# Nanobody mutants against a HicA family toxin

The target was a type II toxin-antitoxin system HicA family toxin from Lactobacillaceae: MIKISSVEKLKAKFFKNPVAKDLKFNDAKKLLISYGCKLQNNSGGSHYAVTHINHSDTLILPKHTVPLKRYNIKQIRDFISDIENAEEEK

Starting nanobody, numbered sequentially along its chain: EVQLAESGGGLVEPGGSLRLSCAASGRTSSVNYLGWGRQAPGKQRELVATINSQGDTDYVDSVKGRFTISRDNAKNTVYLQMNSLKPEDTAVYYCNAIRILRTGSLDISWGQGTQVTVSS

Co-folded model of the target and the binder:
Amino acid sequence: MIKISSVEKLKAKFFKNPVAKDLKFNDAKKLLISYGCKLQNNSGGSHYAVTHINHSDTLILPKHTVPLKRYNIKQIRDFISDIENAEEEK
Amino acid sequence: EVQLAESGGGLVEPGGSLRLSCAASGRTSSVNYLGWGRQAPGKQRELVATINSQGDTDYVDSVKGRFTISRDNAKNTVYLQMNSLKPEDTAVYYCNAIRILRTGSLDISWGQGTQVTVSS
Repeated sequence: MIKISSVEKLKAKFFKNPVAKDLKFNDAKKLLISYGCKLQNNSGGSHYAVTHINHSDTLILPKHTVPLKRYNIKQIRDFISDIENAEEEK
Repeated sequence: EVQLAESGGGLVEPGGSLRLSCAASGRTSSVNYLGWGRQAPGKQRELVATINSQGDTDYVDSVKGRFTISRDNAKNTVYLQMNSLKPEDTAVYYCNAIRILRTGSLDISWGQGTQVTVSS
């Protein structure tokens, strides 16, 4: 059995409404990496810079043990949507 | 739209090897996995192997240890090395590109297929 299902479930959960309250940094990392994103902790603090070769903006995400806040989930949605749409705009 | 072009199929004796190639082009930034599926006569198409942009792979149990998927990100090309081929591997092999939809469902684009026949 081919095992794709964990990222599938994560994407569905990141995009469902109302915004899920139990998504954590590592869940976001797993989904973003599936799009080819890089996550870097340049300052040594709790915040990671998320970049993608086809996206000029940088997304900043906090790494904490508590779930991501609603506005972080929305930022992740927008970042992924921008990656998905980048080739359409050219 | 993703364009997929397979090659490398053919006729081979049991125990032999073949290497399939697939060039992907077009709108590839939203593709979460590249891979291979196959459809044997009278059967439904099945996924065989997948690979993501980080090189993580997965296989259907019947080919584990015999088939190896790999990719060259610079060429946007995915390969399937098929060793120790058996008659039951006979099928049309299709390259695929898998997008995960926001519902969590898969949207799979398929190539035209290449015939692999394993026969003495």

All structures and outcomes here came from computed predictions, and no affinity was measured.

1. Phenylalanine in place of Ser29, aspartate in place of Tyr33 and tryptophan in place of Tyr59 were together computed to be unfavorable. In CDR1, Ser29 had hydrogen-bonded to target Glu87 and the backbone of target Ile83, and Tyr33 had rested against target Ile4. Tyr59 in CDR2 had only grazed target Ile2. Lost hydrogen bonds or a charge beside Ile4 may have hurt, but the mutant could not be placed reliably. The starting design remained the parent.

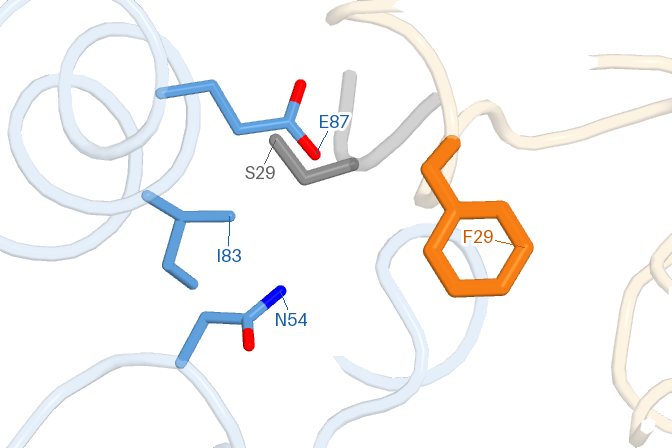
Phenylalanine (orange) in place of Ser29 (gray), overlaid on the parent's pose, with target Asn54, Ile83 and Glu87 in blue. Each close-up shows one of several predicted models, with close polar atoms joined by dashes; only those that persist from model to model count as bonds in the text.

2. Tyrosine in place of Ser29, with leucine in place of Ile100, was computed to be favorable. Tyr29 gave up serine's side-chain hydrogen bonds but kept the backbone bond to target Glu87 and spread across target Asn54, Ala86 and Glu87. In CDR3, Leu100 met target Val7, Glu8 and Lys11 as isoleucine had, while binder Arg102 came near the like charge of Lys11. The broader packing may have helped, though neither mutation was tested alone. This mutant became the parent.

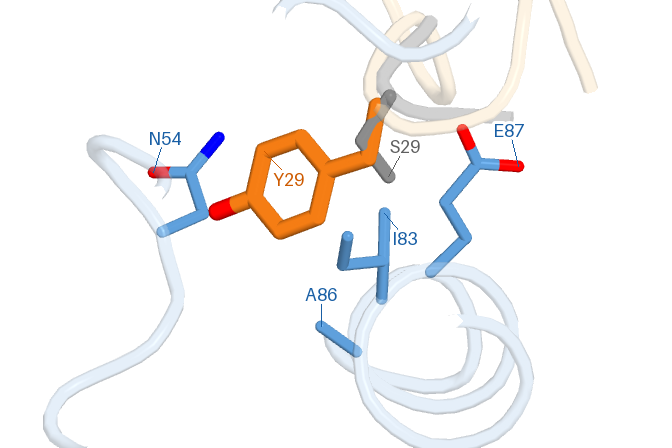
Tyrosine in place of Ser29, with target Asn54, Ile83, Ala86 and Glu87.

3. A mutant with tryptophan in place of Arg27, phenylalanine in place of Tyr33 and leucine in place of Tyr59 was computed to be strongly unfavorable. Arg27 in CDR1 had lain against target Glu87, Tyr33 against target Ile4, and Tyr59 at the fringe of target Met1 and Ile2. No dependable complex emerged to show which loss mattered.

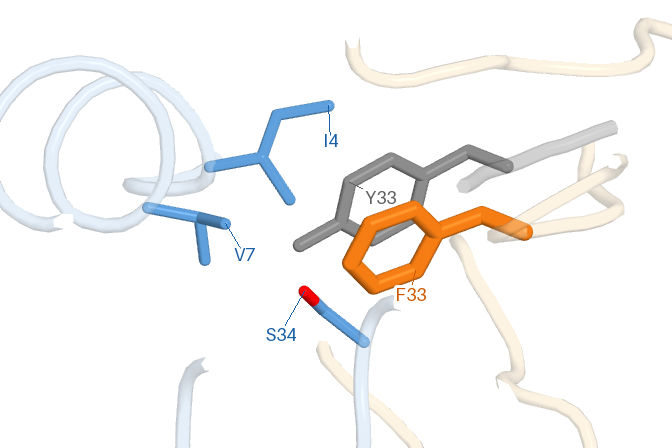
Phenylalanine in place of Tyr33, with target Ile4, Val7 and Ser34.

4. Glycine in place of Arg27 was computed to be strongly unfavorable on its own. It removed the side chain that had met target Glu87, and the binding mode became uncertain. A long, positive residue plausibly suited this acidic stretch, and glycine may also have loosened the loop.

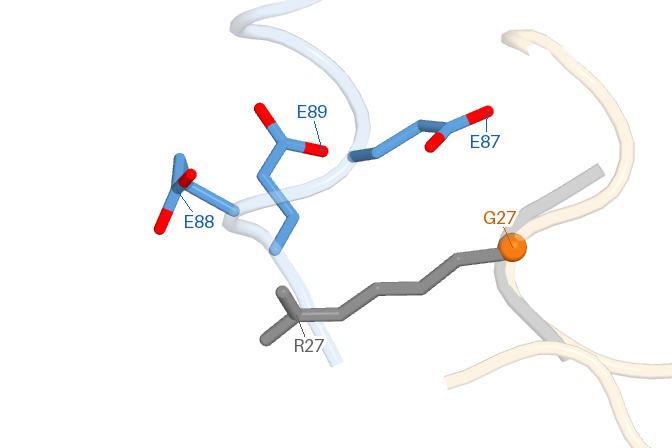
Glycine in place of Arg27, overlaid on the parent's pose, with target Glu87, Glu88 and Glu89.

5. Pairing tryptophan in place of Arg27 with lysine in place of Tyr59 was computed to be very unfavorable. The mutant found no convincing position on the target. Since Tyr59 had made only glancing contact, losing arginine beside target Glu87 was the likelier cause, although the pair was not separated.

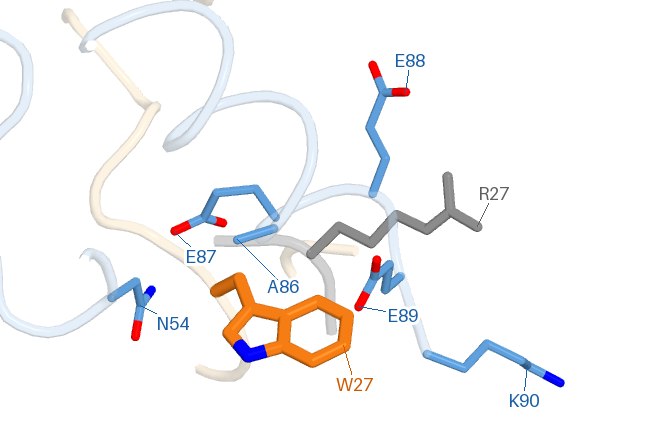
Tryptophan in place of Arg27, with target Asn54 and Ala86 through Lys90.

6. Lysine in place of Tyr29 was computed to be unfavorable. The ring had covered target Asn54, Ala86 and Glu87, and the lysine mutant had no trustworthy pose. Nearby acidic residues were evidently not enough to make a flexible, positive side chain useful here.

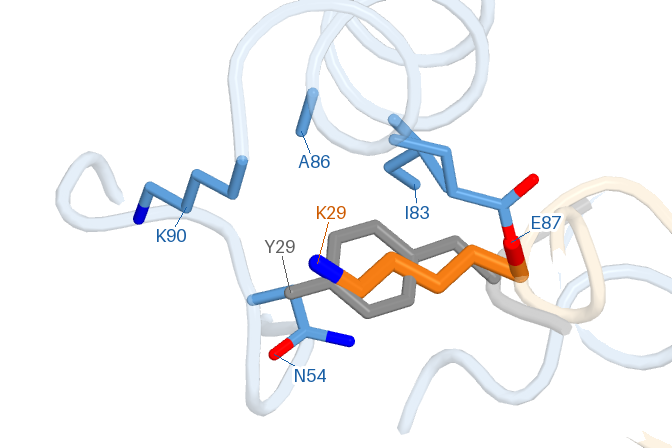
Lysine in place of Tyr29, with target Asn54, Ala86, Glu87 and Lys90.

7. Together, leucine in place of Tyr29, valine in place of Leu100 and aspartate in place of Arg102 were computed to be highly unfavorable. Arg102 in CDR3 had touched target Lys11 and Phe15, hydrogen-bonded to target Ser81 and formed a salt bridge with target Glu84. Aspartate might have repelled Glu84, and the other mutations reduced side chains that had packed against the target. Without a reliable model, the cause stayed open.

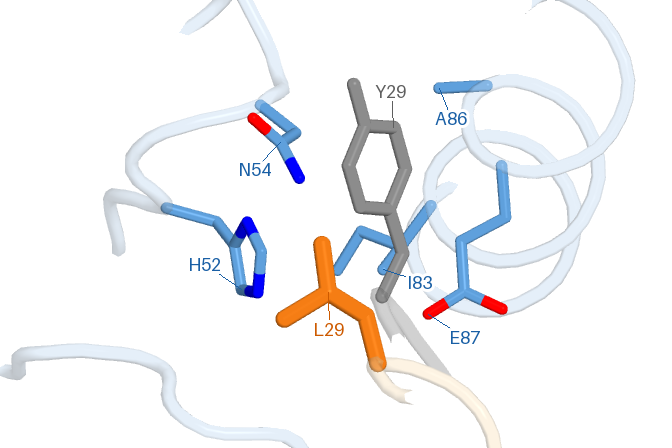
Leucine in place of Tyr29, with target His52, Asn54, Ala86 and Glu87.

8. The combination of isoleucine in place of Arg27, leucine in place of Tyr33 and glutamine in place of Arg102 was computed to be strongly unfavorable. It took away positive charges near target Glu87 and Glu84, along with the ring on target Ile4. Any of these losses could have left the complex so poorly defined.

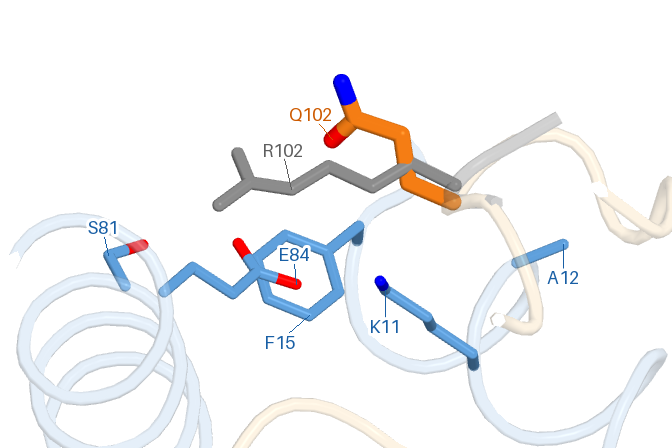
Glutamine in place of Arg102, overlaid on the parent's pose, with target Lys11, Phe15, Ser81 and Glu84.

9. Alanine in place of Tyr29, threonine in place of Gly104 and glycine in place of Ser105 were computed to be roughly neutral as a set. Ala29 kept its backbone bond and packing with target Glu87 but lost target Asn54 and Ala86. In CDR3, where contact at these positions had been faint or absent, Thr104 leaned on target Glu8 and the Gly105 backbone hydrogen-bonded to it. Gains and losses may have cancelled, and the parent was kept.

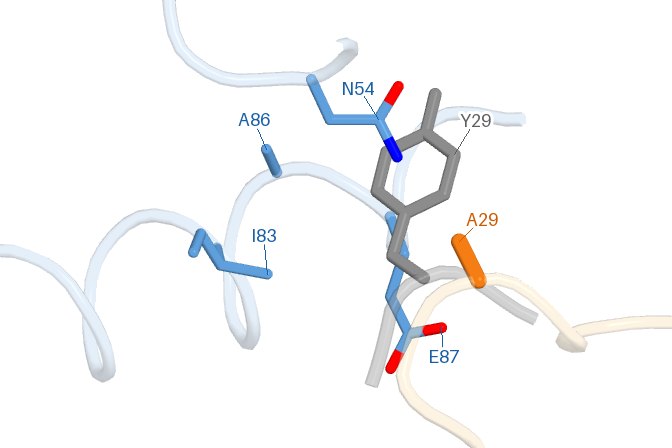
Alanine in place of Tyr29, with target Asn54, Ile83, Ala86 and Glu87.

10. With glutamine in place of Ser30 and valine in place of Tyr33, the result was computed to be very unfavorable. The original CDR1 residues had contacted target Glu84 and Ile4, respectively. Valine may have been too short or glutamine too large, but the mutant's placement was too doubtful to tell.

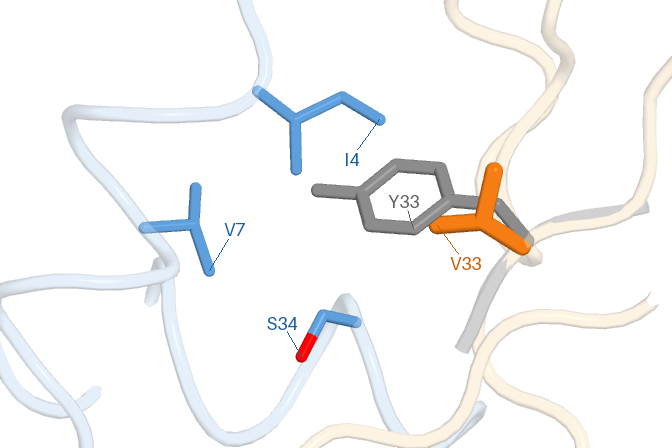
Valine in place of Tyr33, overlaid on the parent's pose, with target Ile4, Val7 and Ser34.

11. Glycine in place of Ser30, tyrosine in place of Leu101 and asparagine in place of Ser105 were jointly computed to be strongly unfavorable. Ser30 had sat against target Glu84, while in CDR3 Leu101 had only brushed target Lys11 and Ser105 had no lasting partner. These sparse contacts did not explain why a clear pose was lost.

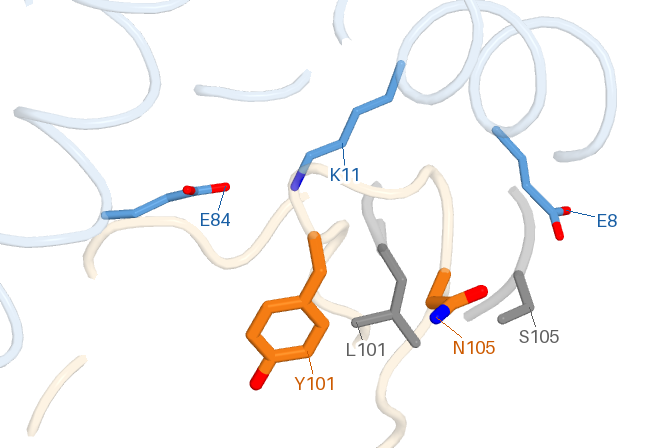
Asparagine in place of Ser105 and tyrosine in place of Leu101, overlaid on the parent's pose, with target Glu8, Lys11 and Glu84.

12. Glutamate in place of Leu100 was computed to be highly unfavorable. Leucine had nestled against target Val7, Glu8 and Lys11, and no credible arrangement was found with glutamate. Because isoleucine had also fitted, the site probably preferred a nonpolar side chain to an acid near Val7 and Glu8.

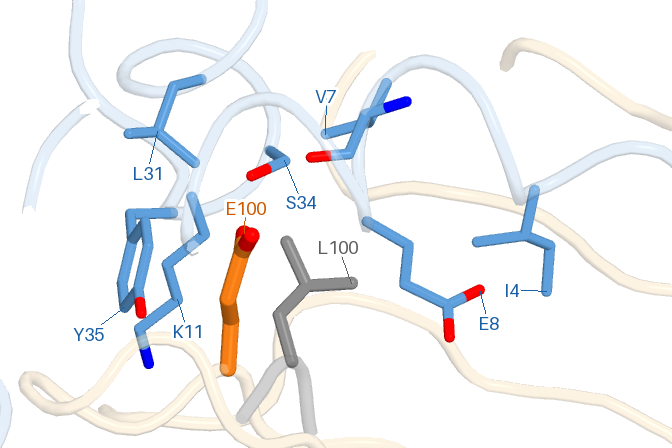
Glutamate in place of Leu100, overlaid on the parent's pose, with target Val7, Glu8, Lys11 and Tyr35.

13. Putting methionine in place of Ile98 was computed to be very unfavorable. This CDR3 residue had only skimmed target Ile4 in the parent, yet the mutant could not be positioned with confidence. That light contact did not account for so large an effect.

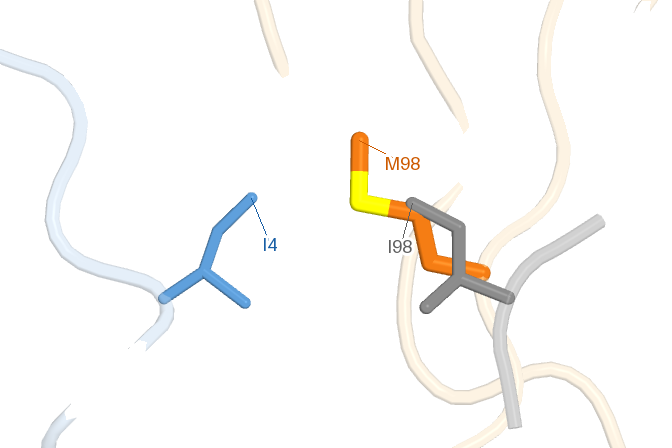
Methionine in place of Ile98, with target Ile4.

14. Serine in place of Asn32 in CDR1 was computed to be favorable. Serine kept the packing and the hydrogen bond to the backbone of target Ser34, but lost the bond to its side chain and the contact with target Tyr35. The pose shifted: the binder's Tyr29 backbone bonded to target His52, and in CDR2 Asn52 and Ser53 reached target Ile33 and Gly36. Binder Ser30 left target Glu84, and Leu100 lost its packing on target Glu8 and its backbone bond to target Lys11. The smaller residue may have let the nanobody seat better, and this mutant became the parent.

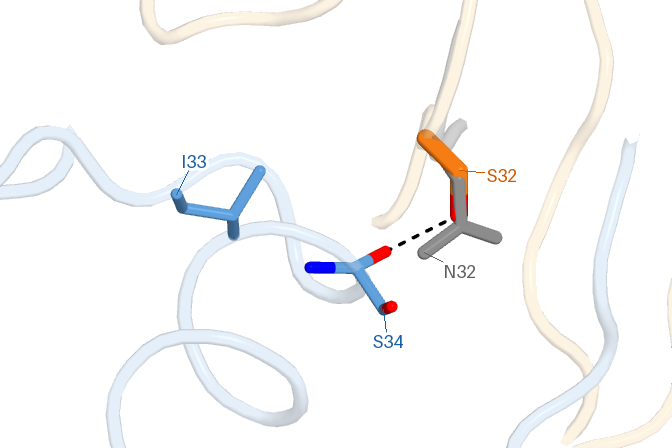
Serine in place of Asn32, with the earlier binder overlaid on the new pose beside target Ile33 and Ser34.

15. A mutant carrying tyrosine in place of Gly26, tyrosine in place of Ser30 and isoleucine in place of Gly104 was computed to be strongly unfavorable. The backbones of Gly26 in CDR1 and Gly104 had hydrogen-bonded to target Lys90 and Val7, and Ser30 had lightly touched target Ser34, Tyr35, Ile83 and Glu87. Added bulk may have blocked these close approaches, though no firm pose was available to check.

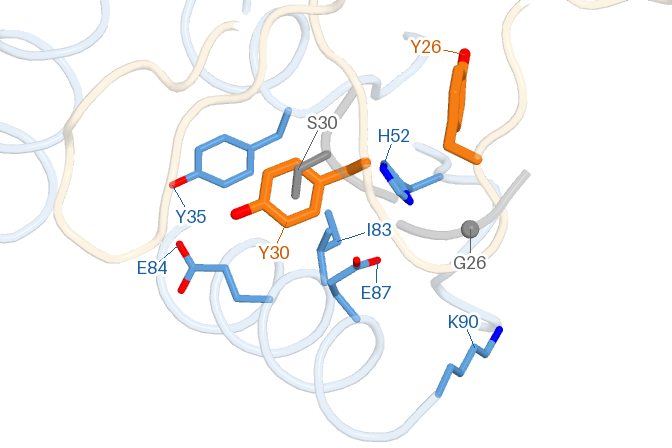
Tyrosines in place of Ser30 and Gly26, with target Tyr35, Ile83, Glu87 and Lys90.

16. Serine in place of Thr103 was computed to be highly unfavorable. This CDR3 threonine had made only marginal contact with target Glu8 and Lys11. The contacts gave no reason why removing a methyl group left the complex unresolved.

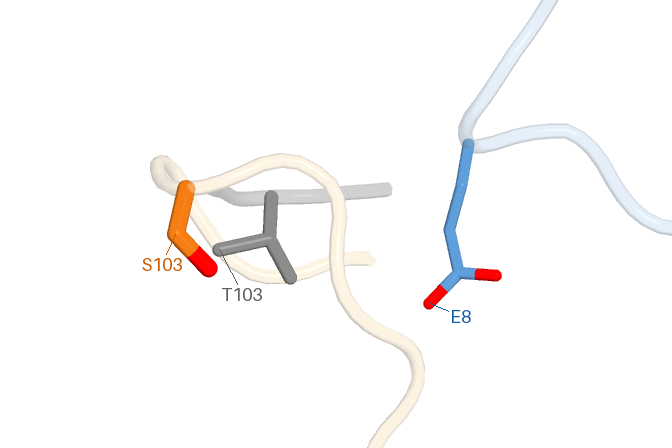
Serine in place of Thr103, with target Glu8.

17. Phenylalanine in place of Ser32 was computed to be very unfavorable. Serine had lain close against target Ser34 and bonded to its backbone, whereas the mutant had no well-defined pose. With serine ahead of asparagine and phenylalanine far behind serine, space here appeared to be limited.

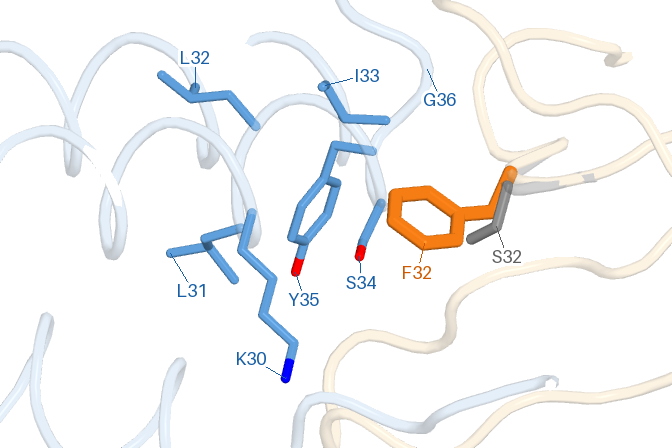
Phenylalanine in place of Ser32, overlaid on the parent's pose, with target Lys30 through Gly36.

18. Isoleucine in place of Val31, tyrosine in place of Ile98 and serine in place of Thr103 were together computed to be strongly favorable. Their own contacts changed little: Ile31 in CDR1 still grazed target Ser34 and Gly36, Tyr98 lay against target Ile4, and Ser103 brushed target Glu8 and Lys11. Elsewhere, binder Tyr33 gained a hydrogen bond to the backbone of target Ser5, and binder Gln54 reached target Lys38. Binder Arg102 lost a salt bridge to target Glu88, and binder Leu106 left target Ser5. Since Ser103 alone had been damaging, the gain presumably depended on Ile31, Tyr98 or both. All three mutations were kept.

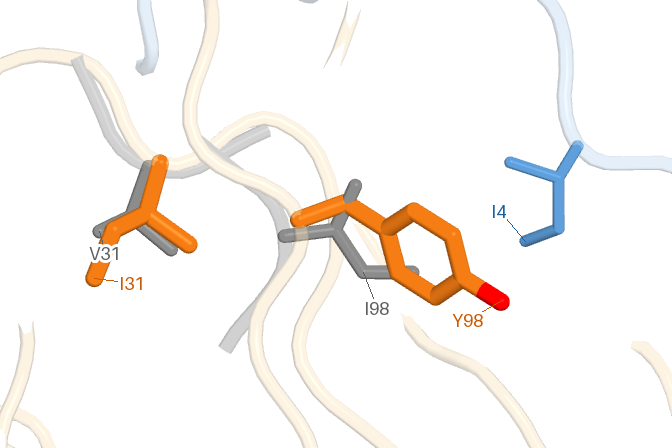
Isoleucine in place of Val31 and tyrosine in place of Ile98, with target Ile4.

Mutant 18 was the best overall, computed to be far more favorable than the start, and its interface was predicted with confidence. It carried Tyr29, Ile31, Ser32, Tyr98, Leu100 and Ser103.

Final sequence: EVQLAESGGGLVEPGGSLRLSCAASGRTYSISYLGWGRQAPGKQRELVATINSQGDTDYVDSVKGRFTISRDNAKNTVYLQMNSLKPEDTAVYYCNAYRLLRSGSLDISWGQGTQVTVSS

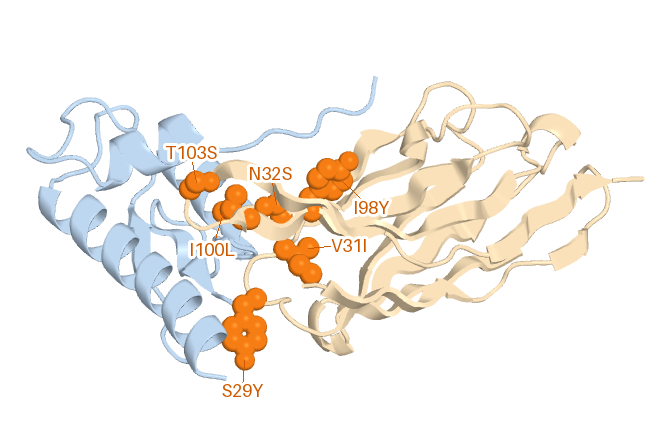
The final complex, with the target in pale blue, the binder in pale orange and side chains differing from the start as orange spheres.

The predictions favored a binder that engaged three parts of this target. At the target's acidic C-terminal end, they favored a positive Arg27 against target Glu87 and Glu88, CDR1 backbone bonds to Glu87, and a positive Arg102 paired with target Glu84, although Arg102 was never mutated alone. Tyrosine at binder position 29 added packing, while alanine was tolerated alongside other mutations. Along target Ile33 to Leu39, they favored a small, polar residue at binder position 32, supported by Asn52, Ser53 and Gln54 of CDR2. Near the target's N terminus, the best model set aromatic Tyr33 and Tyr98 on target Ile4 and nonpolar Leu100 against target Val7 and Tyr35. Binder Leu47, Thr50 and Asp58 covered target Ile2, and the Gly104 backbone bonded to target Val7 and Glu8.

In the binder, the predictions argued against removing Arg27 and against lysine at 29, a bulky ring at 32, methionine at 98 or an acid at 100. Every mutant that replaced Ser30, Tyr33, Tyr59 or Arg102 also fared worse, though always with other mutations present. Lightly contacting positions were not safe to change by default, and serine at 103 was accepted only in the company of Ile31 and Tyr98.